Student: What is the starting design, and how does it sit on its target? It is an antibody Fv against Immunity protein 74 from Bacteroidota, possibly just one domain of that protein.

Target: MKITGTRSYILVEFDYRTIKIAGELTTTPAFYAYINSIKNWEPPYENMEVTNKEIEEIIKKVTEYNNPAFPIYFE

Starting Fv: VH: EVQLQQSGAELVKPGASVKISCKASGYTYSAYEMNWVKQSRGKSLEWIGYITPDGDEINYNQRFKGKATLTVDKSSSTAYIQLNSLTSEDSAVYYCARTGFLAQLSMAYWGQGTSVTVSS VL: DIVMTQTTSSLSASLGDRVTISCRASQDISKLLNWYQQKPDGTVKLLLYYASYLNSGVPSRFSGSGSGTDYSLTISNLEPEDIATYYCQQGYSDPLTFGGGTKLEIK

Tutor: All structures and outcomes here are computed predictions, not measurements. Numbering runs sequentially along each chain. Heavy-chain CDR-H1 lies along a target strand, where Ala31 makes a backbone hydrogen bond with target Gly5. In the following target loop, Arg7 forms salt bridges with heavy-chain Glu33 and light-chain Asp94. CDR-H3 reaches target Ala69 and Phe70, while the light chain rests on target Thr27 and Pro29.

Student: What does light-chain D94R do?

Tutor: It ranks far lower than the start, with no reliable pose. This CDR-L3 aspartate pairs with target Arg7, so arginine probably turns attraction into repulsion.

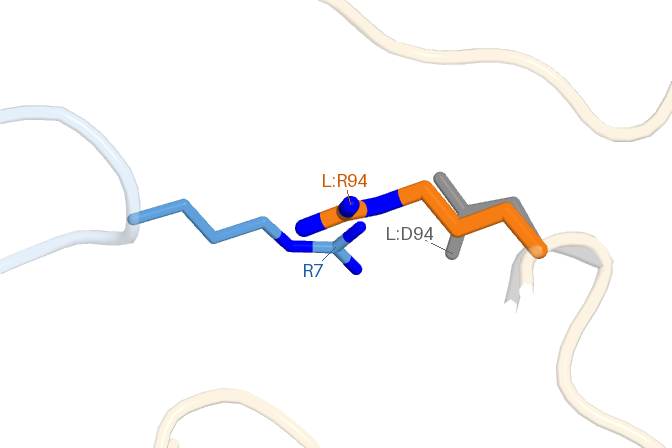
Light-chain D94R overlaid on the earlier pose near target Arg7, with the old side chain gray, the new one orange and target residues blue. Dashes in these pictures mark polar contacts in a single prediction; only those that persist from model to model count as bonds in the text.

Student: And light-chain L32F, in CDR-L1?

Tutor: That ranks lower. Like leucine, phenylalanine touches target Thr27 and Pro29, though the rigid ring may fit less well. Elsewhere, heavy-chain Phe101 gains contact with target Gly5, and heavy-chain Thr52 leaves target Thr6.

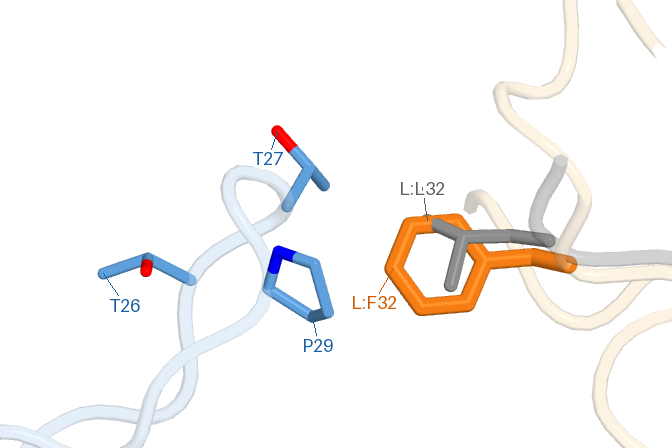
Light-chain L32F with target Thr26, Thr27 and Pro29.

Student: What about heavy-chain T52A with E57W?

Tutor: The pair ranks far lower, and its placement is uncertain. In CDR-H2, Thr52 lies against target Thr6 and Glu57 hydrogen-bonds to target Ser8. Lost polar groups or tryptophan's bulk could be responsible, but the two changes cannot be separated.

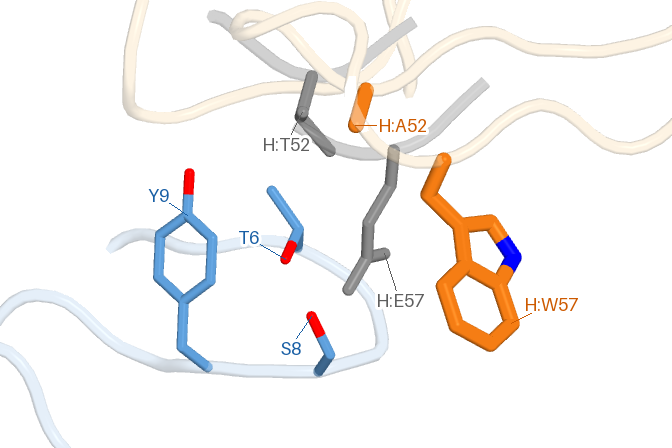
Heavy-chain T52A and E57W with target Thr6, Ser8 and Tyr9.

Student: How does heavy-chain T52Y with L102A fare?

Tutor: The ranking is about the same. Tyr52 keeps target Thr6, reaches Tyr9 and hydrogen-bonds to Ser8, which loses its bond to heavy-chain Glu57. In CDR-H3, Leu102 covers target Gly5, Thr6 and Phe70, whereas alanine only grazes Tyr65, Asn67 and Phe70. Gains and losses may cancel.

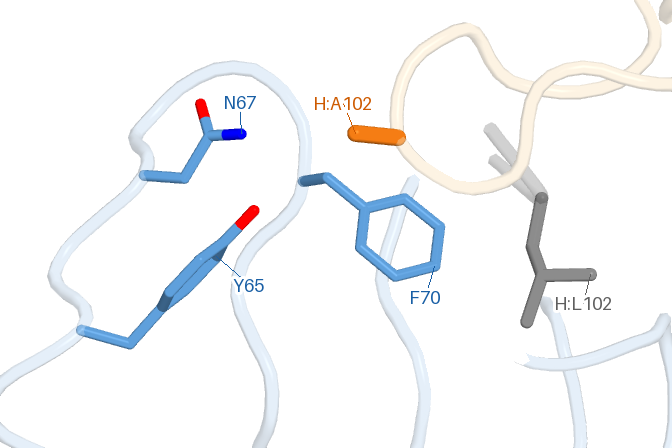
Heavy-chain L102A near target Tyr65, Asn67 and Phe70, with the old binder overlaid on the new pose.

Student: What happens with heavy-chain S30R, in CDR-H1?

Tutor: It ranks about level with the start. Serine just brushes target Thr4 and Leu11. Arginine reaches target Lys2, but their like charges may offset the added contact.

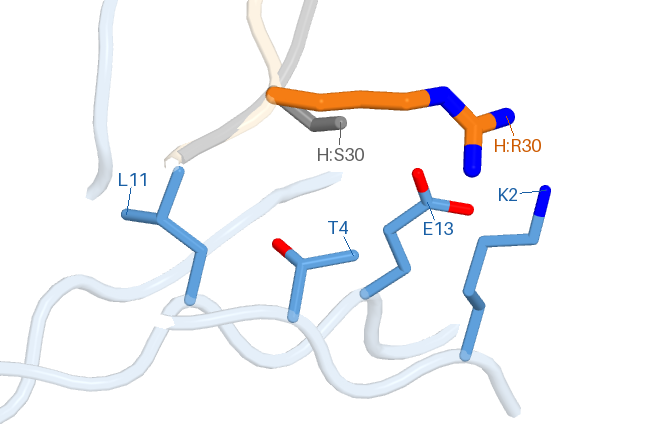
Heavy-chain S30R with target Lys2, Thr4, Leu11 and Glu13.

Student: And light-chain Y92K, in CDR-L3?

Tutor: The design ranks lower. Both side chains touch target Thr27, but a flexible, charged lysine probably covers it less well than a flat ring.

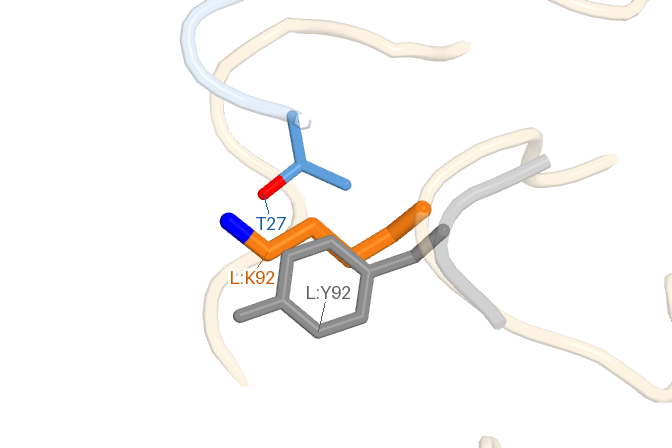
Light-chain Y92K with target Thr27.

Student: What does heavy-chain F101L do in CDR-H3?

Tutor: It leaves the ranking essentially unchanged. Phenylalanine only skims target Asn67, while leucine settles against target Ile3 and Thr4, without evident benefit.

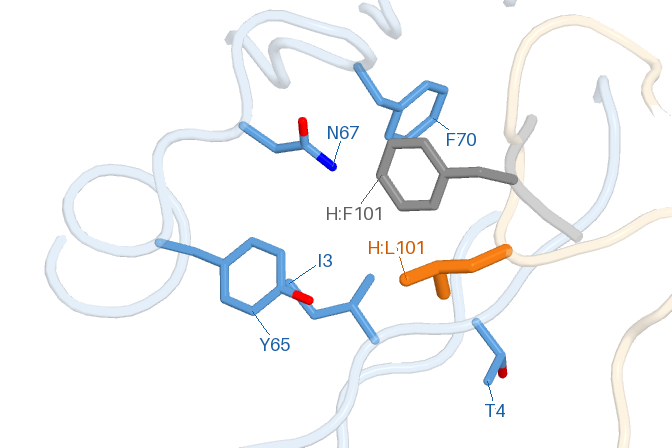
Heavy-chain F101L with target Ile3, Thr4, Tyr65, Asn67 and Phe70.

Student: What about heavy-chain E33K, in CDR-H1?

Tutor: It ranks far lower, and no dependable pose emerges. Glutamate lies against target Thr6 and holds Arg7 by both a salt bridge and a backbone hydrogen bond. Lysine presumably forfeits that grip and repels the arginine.

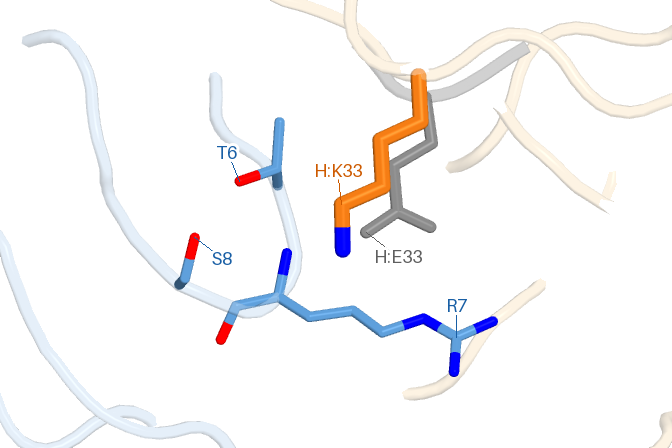
Heavy-chain E33K overlaid on the earlier pose near target Thr6, Arg7 and Ser8.

Student: And heavy-chain S30G?

Tutor: The rank hardly moves. Glycine grazes target Thr4 and Leu11 just as serine does. Together with the arginine result, this suggests a tolerant position.

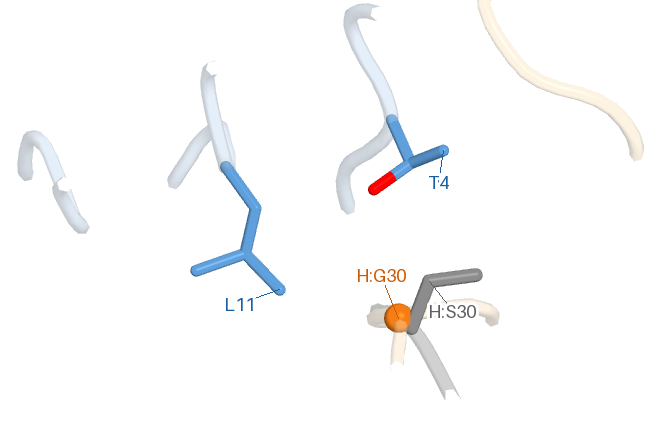
Heavy-chain S30G with target Thr4 and Leu11.

Student: How about heavy-chain E33F with light-chain L32N?

Tutor: This trial ranks far lower, without a trustworthy pose. Phenylalanine cannot form a salt bridge with target Arg7, and asparagine offers target Thr27 and Pro29 less nonpolar surface than leucine. Either could matter, so the start remains the best design so far.

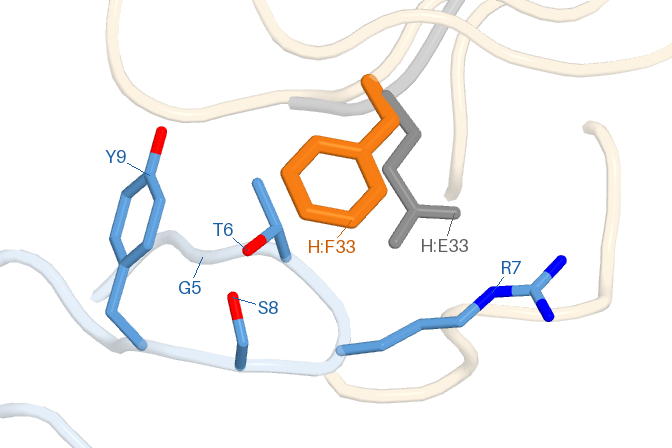
Heavy-chain E33F overlaid on the earlier pose near target Gly5, Thr6, Arg7, Ser8 and Tyr9.

Student: What does heavy-chain P53N do in CDR-H2?

Tutor: It ranks higher and becomes the best design so far. Proline lightly touches target Thr6 and Tyr9, and asparagine only Tyr9. However, neighboring heavy-chain Asp54 gains a hydrogen bond to Tyr9, while heavy-chain Tyr32 leaves target Thr4. Removing proline's backbone constraint may let the loop adjust.

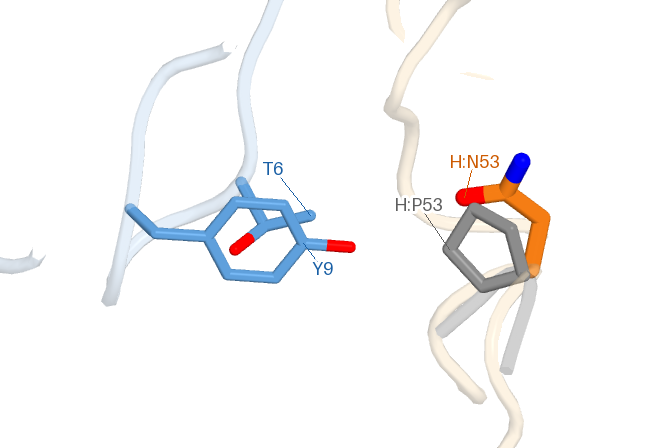
Heavy-chain P53N with target Thr6 and Tyr9.

Student: What if heavy-chain T52S and light-chain S30N are added?

Tutor: Together they rank higher, and both are carried forward. In CDR-L1, serine scarcely reaches target Thr27, but asparagine's longer amide side chain hydrogen-bonds to the backbone of Thr27 and Thr28. Heavy-chain Ser52 touches target Thr6 less than threonine does, while heavy-chain Glu57 gains a hydrogen bond to it. Heavy-chain Tyr29 also bonds to target Pro43's backbone, and Phe101 replaces Leu102 against target Ile72. Neither change can be credited alone.

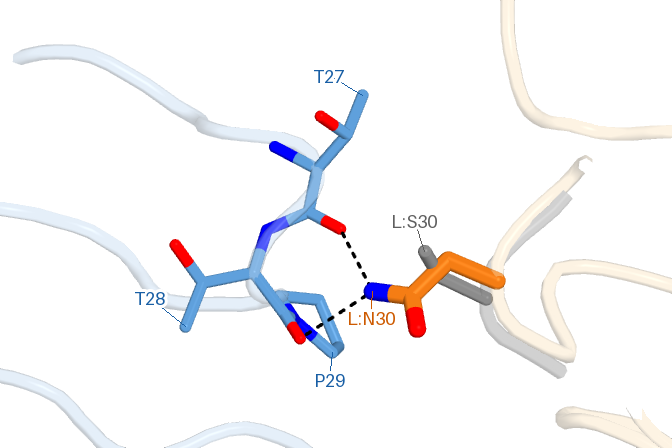
Light-chain S30N with target Thr27, Thr28 and Pro29.

Student: How does heavy-chain F101Y do on that design?

Tutor: It ranks about the same, so Phe101 stays. Phenylalanine now sits against target Ile3, Thr4, Gly5, Ile10 and Ile72, whereas tyrosine merely brushes Asn67. Its hydroxyl may not suit that largely nonpolar patch, but the contacts do not explain why leaving costs so little.

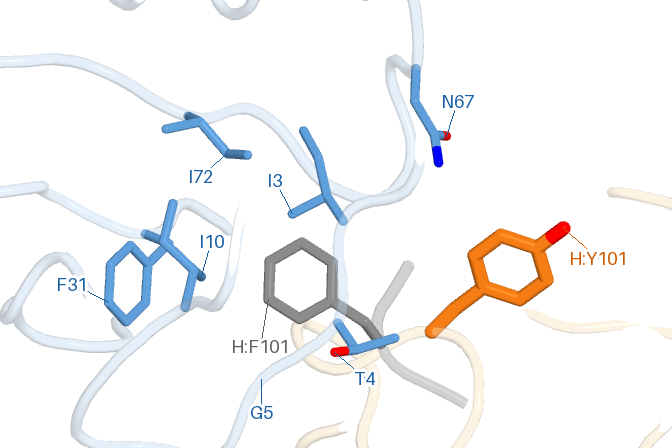
Heavy-chain F101Y with target Ile3, Thr4, Gly5, Ile10, Phe31, Asn67 and Ile72.

Student: And heavy-chain Y27F, in CDR-H1?

Tutor: There is no real difference in rank, and the change is not kept. Tyrosine touches target Lys2 and hydrogen-bonds to Glu13, while phenylalanine, lacking the hydroxyl, makes no lasting contact. Those interactions appear dispensable.

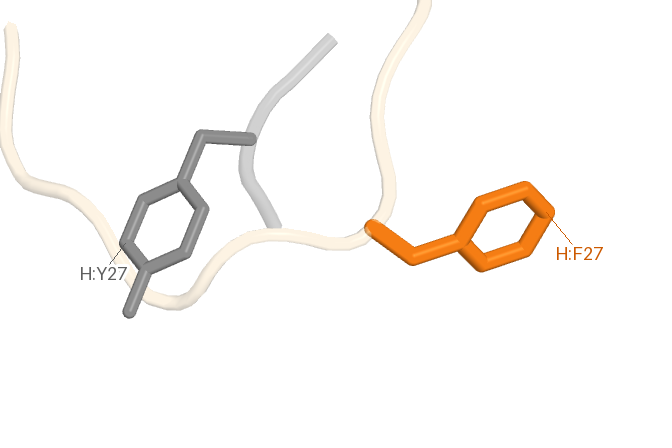
Heavy-chain Y27F, with the old binder overlaid on the new pose and no target residue close enough to draw.

Student: What about light-chain Y50F, in CDR-L2?

Tutor: It roughly ties with the best design so far, which keeps tyrosine. Both rings rest on target Pro29 and Ala69, suggesting the hydroxyl adds little. Some heavy-chain contacts shift, and Tyr29 loses its bond to target Pro43.

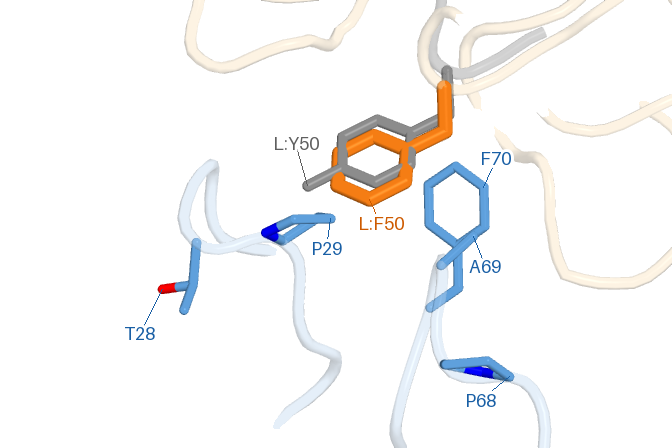
Light-chain Y50F with target Thr28, Pro29, Pro68, Ala69 and Phe70.

Student: What does heavy-chain G100S do in CDR-H3?

Tutor: This one ranks higher and is kept. Neither glycine nor serine contacts the target steadily, but their neighbors rearrange. Heavy-chain Phe101 gains target Phe31, Leu102 trades packing on target Asn67 for Ile3, and Gln104 leaves target Leu25 and hydrogen-bonds to Ala69's backbone. Serine, being less flexible, may steady the loop.

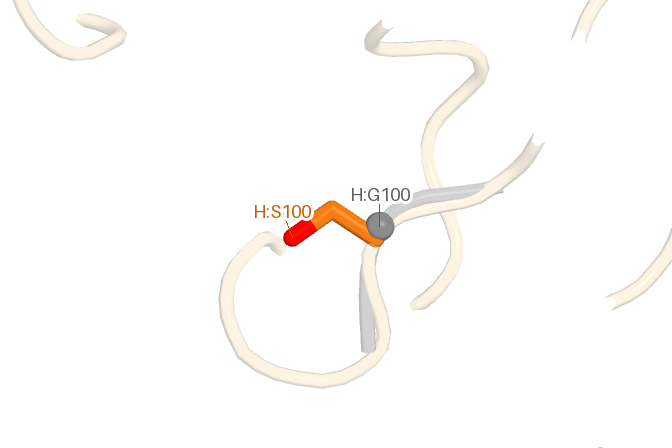
Heavy-chain G100S, with no target residue close enough to draw.

Student: Which design is best overall?

Tutor: The one carrying heavy-chain T52S, P53N and G100S with light-chain S30N. It ranks far higher than the start, and its interface is predicted with confidence.

Final Fv: VH: EVQLQQSGAELVKPGASVKISCKASGYTYSAYEMNWVKQSRGKSLEWIGYISNDGDEINYNQRFKGKATLTVDKSSSTAYIQLNSLTSEDSAVYYCARTSFLAQLSMAYWGQGTSVTVSS VL: DIVMTQTTSSLSASLGDRVTISCRASQDINKLLNWYQQKPDGTVKLLLYYASYLNSGVPSRFSGSGSGTDYSLTISNLEPEDIATYYCQQGYSDPLTFGGGTKLEIK

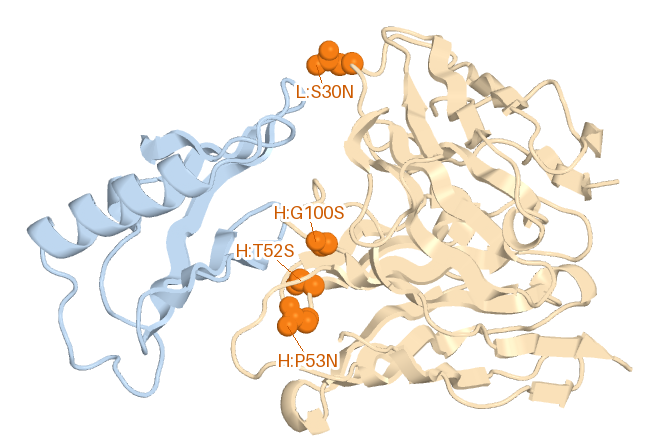
The final complex, with the target pale blue, the binder pale orange and side chains that differ from the start as orange spheres.

Student: So what does this target want from a binder?

Tutor: Above all, the predictions favor acidic side chains around target Arg7, at heavy-chain Glu33 and light-chain Asp94. Beside them, heavy-chain Ala31 pairs with the target strand through its backbone, and Asp54 and Glu57 hydrogen-bond to target Tyr9, Thr6 and Ser8.

At target Thr27 to Pro29, they favor light-chain Leu32 over phenylalanine and Tyr92 over lysine. Light-chain Asn30 supplies backbone hydrogen bonds there, though it is tested only alongside heavy-chain Ser52. Heavy-chain Phe101 and Leu102 cover the nonpolar patch around target Ile3, although position 101 tolerates substitution.

The predictions also favor heavy-chain Asn53 and Ser100, which seem to act by positioning their loops. Extra contacts alone do not ensure a higher rank, and the clearest thing to avoid is positive charge facing target Arg7.